The target was 5-hydroxyisourate hydrolase, with this sequence: MNTITTHVLDTAVGKPATGVSISLEQHGSNGWQPVSKGSTDADGRIKDLTPQGLGAGQYRLVADLASFFAASGRETLYASAQIDFVLPEQGGHYHLPFLISPWSWSTYRGS

The starting binder was an antibody Fv, made of a heavy-chain and a light-chain variable domain: VH: QVQLVQSGAEVKKPGASVKVSCKASGYDFEFYSIHWVRQAPGQGLEWMGRINTYEGYTKYAPRLQDRVTMTRDTSTSTVYMELSSLRSEDTAVYYCARLGNDGGEDVDVWGQGTTVTVSS VL: DVVMTQSPLSLPVTLGQPASISCKSSQSLLSKYGWNALNWFQQRPGQSPRRLIYKASNRASGVPDRFSGSGSGTDFTLKISRVEAEDVGVYYCMQSLFDPYTFGQGTRLEIK

Predicted complex (target, then binder):
């Protein structure tokens, strides 16, 4: 079984992004379906995003950026940010963070 | 408690339609597709199709594709299966089931079954 | 459609003895992600079906450890290490890799 963690950093202010809604979805033969949801804590993290682990498959993390920036009165180009990824049959641990600002976002594979 | 509760027994004449409801409770409705499986008296199980409750996408067994329609209402956490142009061979118990998804623990949940009798 | 063939179709068993049910598919059930899309269900008299095994060998939550599944590709087996009175019913394998999903014919387990 695989495990996924994420971390949302607000690069515009140099702090963790609190209260960002994150959905973890799986793509199957019948379309996309959520497998976990959460909101980032004070440290910009979600505890136990994959409590039962994940099998091999195609997944995506979807972060609601518009709601987050709107909560602090900041205009943004982005509705959401998505990280599409594939998990192998052999179990592993994958850290997939979001670095966000109103006009730019990025990701990388962490540890 | 995760549950699927189906509507009550139906008696229909050939050529009519039947619409069976399946109400989900105890979990996030959009996290799992709902499948329909029927069983004629004394016979085995036949898969009829599924509906993705999140996106609304459906897949039907080819034998039934021209006569079956599945829908969902996310506001009431309810799935519907409608079978038209009923024949006597459609007499069966109809089950809705949550059969799990590819990426996590596959825990199934079944409705209690709905008996549909088609007779003249 | 993928044809699922169960053997035997009738299985009388003495209490406390092992039981074994074979399921063969007309096509490989090994997914591109490395797991086999083969499920085993139990249907007790007058009840809805209940899944025992998923992905060929994984026991569903709440299923006693006397039930085990094995096999890969086209050949699969359900085993009951010691049959109990509550195990009476019909057992179905089902493939979930190809549409439409298809069941085996069922194996009726009875206590003799």
């Amino acid at each position: 079984m695989n495990t996924i963690t994420t971390h949302v950093l607000d690069t515009a202010v140099g702090k963790p992004a609190t209260g960002v809604s994150i959905s973890l979805e799986q793509h199957g033969s019948n379309g996309w379906q959520p497998v976990s949801k959460g909101s980032t804590d004070a440290d910009g993290r979600i505890k136990d995003l994959t409590p039962q682990g994940l099998g091999a498959g195609q997944y995506r993390l979807v972060a609601d950026l518009a709601s987050f920036f709107a909560a602090s009165g900041r205009e943004t180009l982005y509705a959401s940010a998505q990280i599409d990824f594939v998990l192998p049959e052999q179990g592993g641990h994958y850290h997939l963070p979001f670095l966000i600002s109103p006009w730019s976002w990025s990701t990388y594979r962490g540890s | 408690q995760v549950q699927l509760v189906q509507s009550g027994a139906e008696v229909k004449k050939p050529g009519a339609s039947v619409k069976v409801s399946c109400k989900a409770s105890g979990y996030d409705f959009e996290f799992y597709s709902i499948h329909w499986v029927r069983q004629a008296p004394g016979q085995g199980l036949e898969w009829m199709g599924r509906i993705n409750t999140y996106e609304g996408y459906t897949k039907y067994a080819p034998r039934l594709q021209d006569r079956v329609t599945m829908t969902r209402d996310t506001s009431t956490s309810t799935v519907y299966m409608e079978l038209s142009s009923l024949r006597s061979e459609d007499t069966a118990v109809y089950y809705c089931a949550r059969l799990g998804n590819d990426g996590g623990e596959d825990v199934d949940v079944w409705g209690q079954g709905t008996t549909v009798t088609v007779s003249s | 459609d993928v044809v699922m063939t169960q053997s035997p179709l009738s299985l009388p068993v003495t209490l406390g003895q092992p039981a074994s049910i074979s399921c063969k598919s007309s096509q490989s059930l090994l997914s591109k992600y490395g797991w086999n899309a083969l499920n085993w269900f139990q249907q007790r008299p007058g009840q809805s079906p209940r899944r025992l095994i998923y992905k060929a060998s994984n026991r569903a939550s709440g299923v006693p450890d006397r039930f085990s599944g094995s096999g890969s590709g086209t050949d699969f087996t359900l085993k009951i290490s010691r049959v109990e009175a509550e195990d009476v019913g019909v057992y179905y394998c089902m493939q979930s890799l190809f549409d439409p999903y298809t069941f085996g014919q069922g194996t009726r387990l009875e206590i003799k």

The site centred on target residues E25 to K37, two strands joined by a loop containing S29, N30 and G31, with the segments around G57 and V86 alongside. Residues are numbered sequentially along each chain, not by an antibody numbering scheme. Every structure and outcome here was computed rather than measured, with each effect taken from how a predictive model rated one interface against another.

At the start, the heavy chain made most of the contacts. In CDR-H1, F31 lay across target P34, V35, S36 and K37, while S33 and the backbone of E30 hydrogen-bonded to target Q33. In CDR-H2, R50 rested on target N30, N52 and E55 bonded to the target backbone, and Y54 reached target E25, Q33 and P34. Heavy-chain N101 also touched target Q33, and light-chain Y33 sat against target A56 and G57. Each mutant was compared with its parent, the best design up to that point.

The first mutant combined heavy-chain Y54F and D102P with light-chain Y33F, and was predicted to weaken binding greatly. Replacing tyrosine with phenylalanine keeps the ring but removes the hydroxyl, so heavy-chain position 54 could no longer offer its hydrogen bond to target E25. Heavy-chain D102 had only grazed target Q26 and G28. The mutant could not be placed reliably on the target, and the loss could not be assigned to any one mutation.

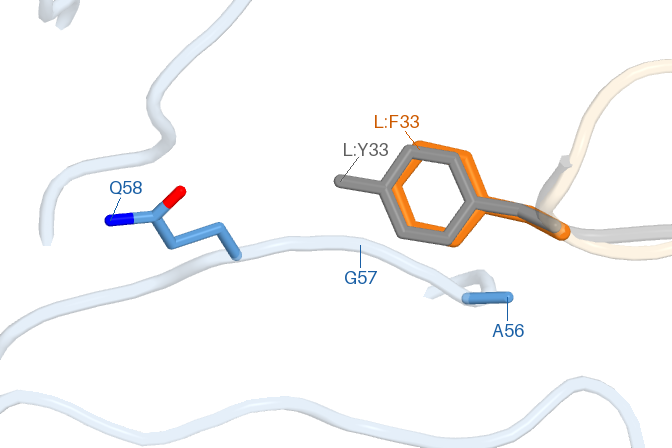
Light-chain Y33F is laid onto the parent's pose near target A56, G57 and Q58, with the old side chain gray, the new one orange and the target residues blue. Dashes in these pictures mark polar contacts in a single prediction; some don't hold up in repeat predictions, and the text doesn't count them.

Heavy-chain E30Y, T53N and D102E together also weakened predicted binding sharply. In the parent, E30 had bonded to target Q33 through its backbone, which a tyrosine could in principle do too, while T53 and D102 made only glancing contact. With no dependable structure for the mutant, the cause remained open.

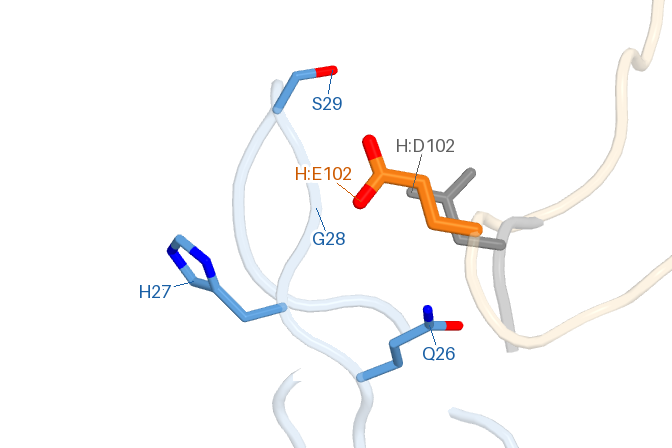
Heavy-chain D102E is shown beside target Q26, H27, G28 and S29.

Pairing heavy-chain R50W with G104Q was predicted to strengthen binding, and this mutant became the parent. The tryptophan lay against target N30, as the arginine had. Heavy-chain G104 had brushed target Q26, whereas the glutamine found no consistent partner, and light-chain Y33 lost its contact with target A56. These contacts did not explain the gain, and neither mutation was tested alone.

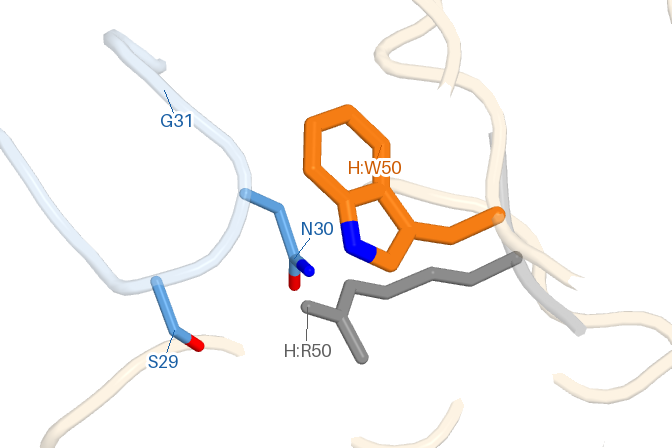
Heavy-chain R50W is shown with target S29, N30 and G31.

With heavy-chain Y54R, modelled binding became much weaker. The tyrosine had hydrogen-bonded to target E25 and rested against both E25 and P34. Although an arginine might seem a natural partner for a glutamate, the model found no convincing arrangement for the complex. A long, flexible, positive side chain may have fitted poorly on this patch, which also lies near target K37.

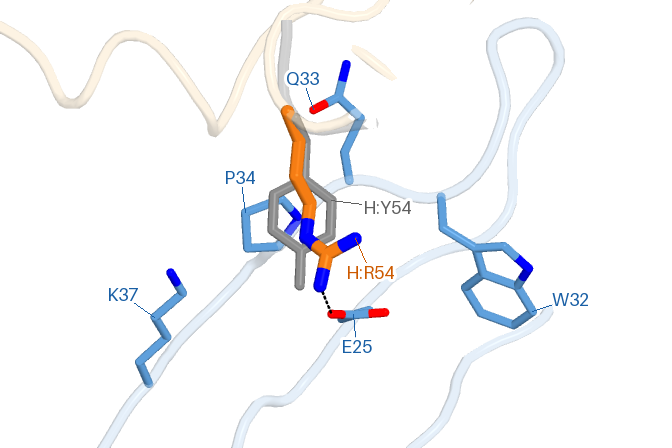
Heavy-chain Y54R is shown among target E25, W32, Q33, P34 and K37.

Heavy-chain Y57T strengthened predicted binding and was carried forward. Neither the tyrosine nor the threonine held a stable contact with the target, so there was no direct explanation. Removing a bulky ring may have helped CDR-H2 settle against the site.

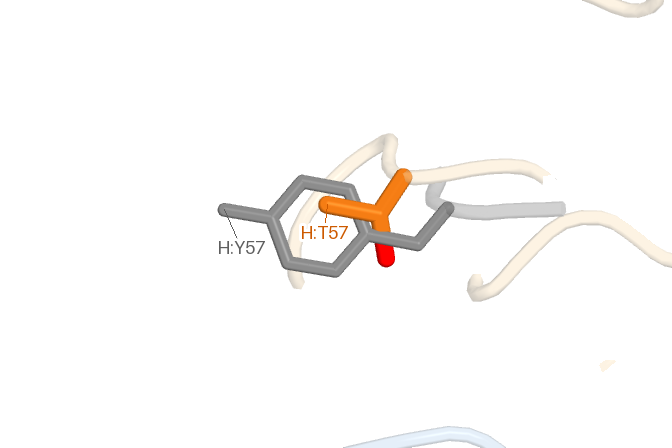
Heavy-chain Y57T is shown with no target residue close enough to be drawn.

On its own, heavy-chain D102P was predicted to weaken binding. In this parent, the CDR-H3 aspartate hydrogen-bonded to both the side chain and the backbone of target S29. Proline has no polar side chain to do that, and instead bonded through its backbone to target Q26. The new bond apparently did not make up for releasing S29.

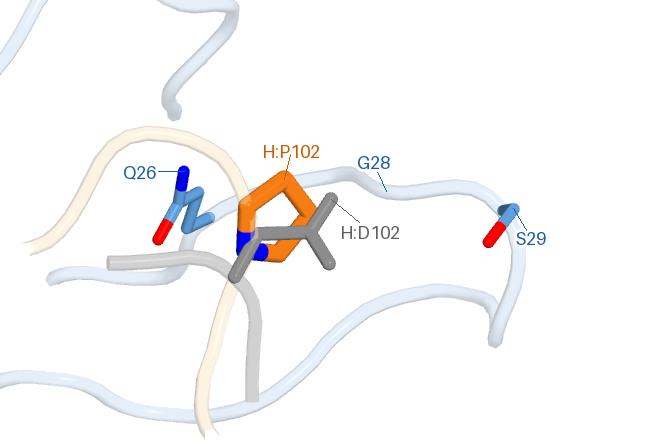
Heavy-chain D102P is shown next to target Q26, G28 and S29.

Combining heavy-chain S33E and D102L left computed binding far weaker. The serine had touched target N30 and hydrogen-bonded to target Q33, but the longer glutamate hardly met Q33. The leucine, like proline before it, traded the bonds to target S29 for a backbone bond to target Q26. Elsewhere, heavy-chain T53 and T57 gained bonds to target Q33 and N30, respectively, while heavy-chain Y54 lost packing against target E25 and Q33. Both mutations removed polar contacts, so either could have contributed.

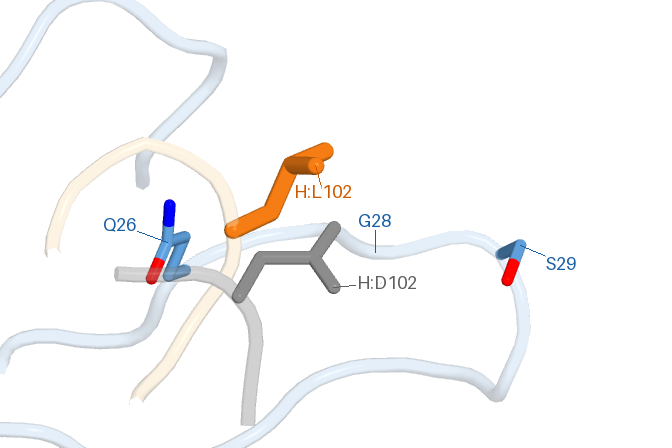
Heavy-chain D102L is shown with target Q26, G28 and S29.

Heavy-chain S33F, made alone, was predicted to weaken binding severely. Phenylalanine cannot supply the serine's side-chain hydrogen bond to target Q33, and it needs much more room beside target N30. No trustworthy pose emerged, but together with the glutamate mutant, this suggested a tight space suited to a small polar residue.

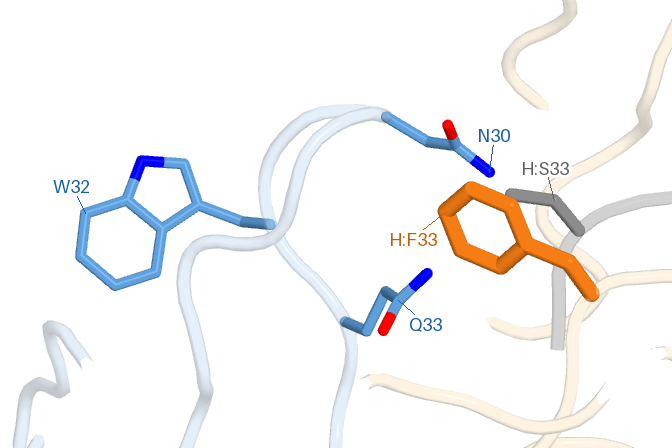
Heavy-chain S33F is shown near target N30, W32 and Q33.

The heavy-chain mutation T53D weakened binding in the model. The threonine had lightly touched target Q33, and the aspartate kept no lasting contact. So small a change in contact explained little, though adding a negative charge near heavy-chain E55 might have disturbed the loop.

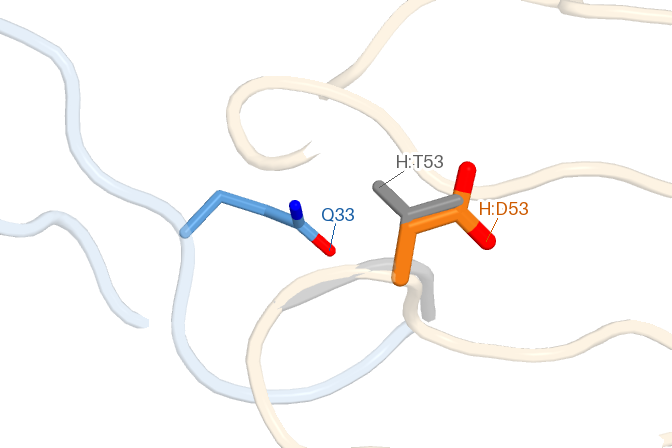
Heavy-chain T53D is shown beside target Q33.

A mutant carrying heavy-chain W50K and D102P with light-chain W35Y was predicted to strengthen binding, and all three mutations passed into the new parent. The lysine kept the contact with target N30 and added a hydrogen bond to target S29. The proline again exchanged bonds to S29 for a backbone bond to target Q26. Light-chain Y35 settled against target A56, where the tryptophan had made no regular contact. Nearby, heavy-chain T53 bonded to target Q33, T57 bonded to the backbone of target N30, and E55 met target G31. Heavy-chain Y54 let go of target E25, and heavy-chain S33 stopped packing against target N30.

D102P had been unfavorable alone, so its context is worth noticing. One reading is that the lysine took over target S29 and made the aspartate dispensable. It is also possible that the other mutations simply outweighed a continuing cost of proline.

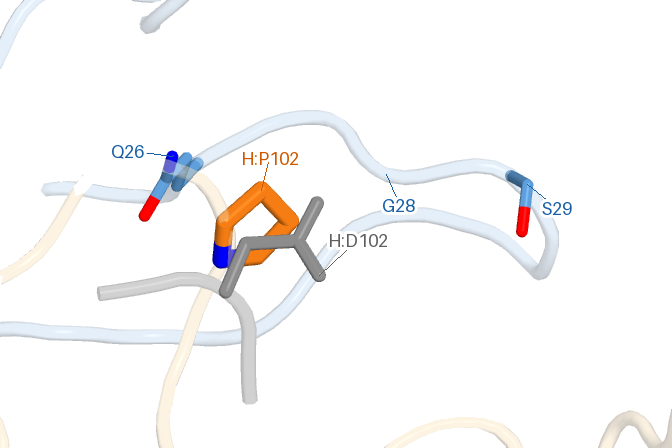
Heavy-chain D102P is shown in this triple mutant with target Q26, G28 and S29.

Predicted binding weakened steeply with heavy-chain N52S. The asparagine had hydrogen-bonded to the backbone of both target N30 and W32, a job that suits an amide able to donate and accept. The shorter serine bonded to target Q33 instead. Heavy-chain T53 lost its own bond to Q33, and heavy-chain E55 lost its hold on target G31 and the W32 backbone. The asparagine therefore seemed to position its neighbours as well as grip the target.

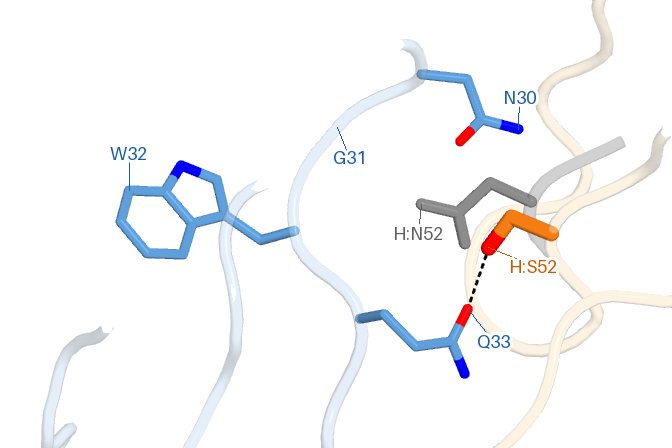
Heavy-chain N52S is shown along target N30, G31, W32 and Q33.

Heavy-chain F31T and K50R, together with light-chain Y33F, were predicted to weaken binding. Heavy-chain F31 had covered the target strand from P34 to K37, whereas threonine reached only P34. The arginine kept the lysine's contacts and added a hydrogen bond to target N30, but light-chain D99 lost its bond to target S29. Light-chain F33 retained the packing against target A56, G57 and V86. Reduced coverage of the strand was a plausible cause, although no mutant isolated it.

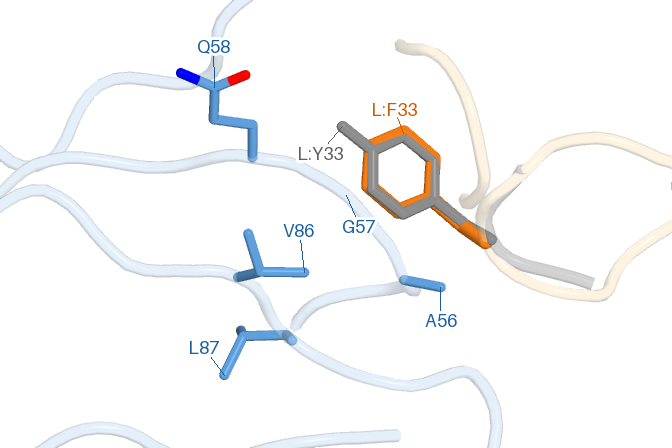
Light-chain Y33F is shown against target A56, G57, Q58, V86 and L87.

Heavy-chain Y54D left predicted binding essentially unchanged, and the parent was kept. By now the tyrosine touched only target P34, and aspartate did the same. Heavy-chain S33 gained a bond to target N30, while heavy-chain T53 lost one to target Q33. The ring thus appeared dispensable here. The contrast with Y54R could reflect charge or length, but that mutation was also made in a parent whose tyrosine still bonded to target E25.

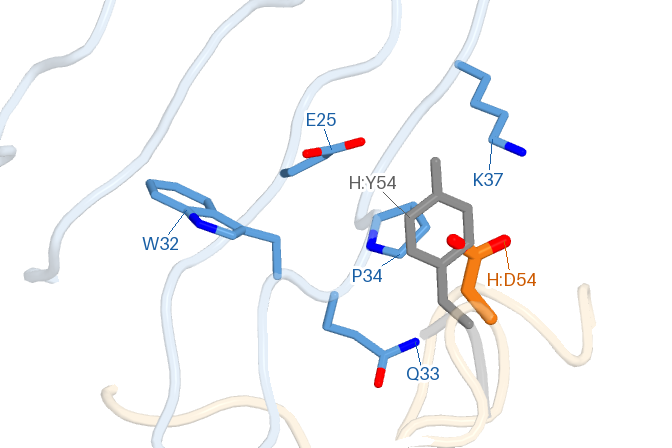
Heavy-chain Y54D is shown among target E25, W32, Q33, P34 and K37.

For light-chain K55Y, the model predicted much weaker binding. This CDR-L2 lysine had formed a salt bridge with target E89, and the uncharged tyrosine found no stable partner. Heavy-chain Q104 also lost a bond that it had by then formed with the backbone of target G55. Heavy-chain Y54 regained its bond to target E25, which was apparently a poor substitute for the charge pair.

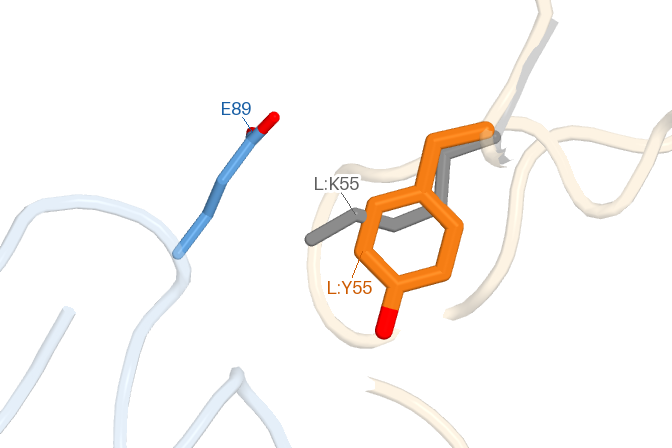
Light-chain K55Y is shown with target E89.

Heavy-chain T57D and P102V, combined with light-chain Y33F, weakened computed binding by a wide margin. The aspartate still touched target N30 but lacked the threonine's hydrogen bond to its backbone. The valine preserved the backbone bond to target Q26, and the phenylalanine preserved the tyrosine's packing. Heavy-chain Y54 gained contact with target Q33, while heavy-chain E55 lost target G31 and Q104 lost target G55. T57D made the clearest local change, but the others could not be excused: valine may have loosened CDR-H3, and every mutant containing light-chain Y33F had fallen behind its parent.

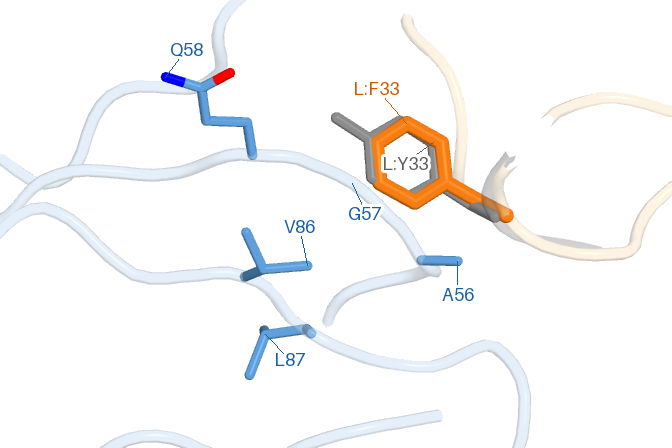
Light-chain Y33F is shown in this mutant near target A56, G57, Q58, V86 and L87.

The best design overall carried heavy-chain R50K (by way of tryptophan), Y57T, D102P and G104Q, plus light-chain W35Y. It was predicted to bind far more strongly than the start, and its interface was modelled with confidence.

Its sequence was: VH: QVQLVQSGAEVKKPGASVKVSCKASGYDFEFYSIHWVRQAPGQGLEWMGKINTYEGTTKYAPRLQDRVTMTRDTSTSTVYMELSSLRSEDTAVYYCARLGNPGQEDVDVWGQGTTVTVSS VL: DVVMTQSPLSLPVTLGQPASISCKSSQSLLSKYGYNALNWFQQRPGQSPRRLIYKASNRASGVPDRFSGSGSGTDFTLKISRVEAEDVGVYYCMQSLFDPYTFGQGTRLEIK

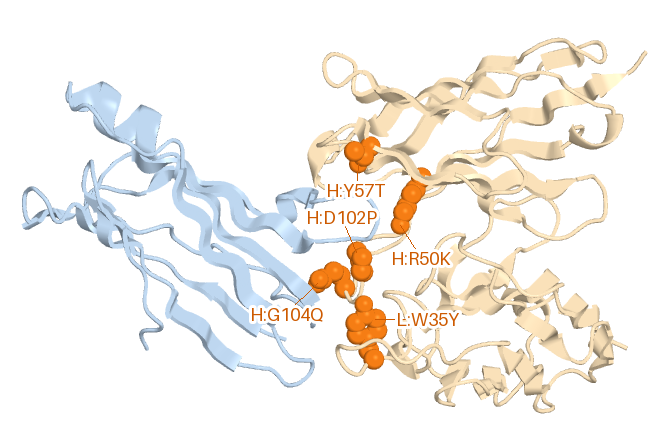
The whole final complex is shown with the target pale blue, the binder pale orange and the side chains that differ from the start as orange spheres.

The predictions favored a binder that met the target's S29 to Q33 stretch with closely fitted hydrogen bonds and paired a positive charge with target E89. Single mutations gave the firmest support to a small polar serine at heavy-chain 33, an asparagine at heavy-chain 52 and a lysine at light-chain 55. They also favored threonine at heavy-chain 53 and 57. Evidence from combined mutations was less direct, but pointed to a broad aromatic side chain at heavy-chain 31 and a lysine at heavy-chain 50 reaching target S29. These were accompanied by proline and glutamine at heavy-chain 102 and 104, and by tyrosines at light-chain 33 and 35 over target A56.

On the heavy chain, the predictions argued against bulk at 33 or 57, shortening N52, aspartate at 53, arginine at 54, and removing D102 without another partner for target S29. On the light chain, they argued most clearly against giving up the positive charge facing target E89.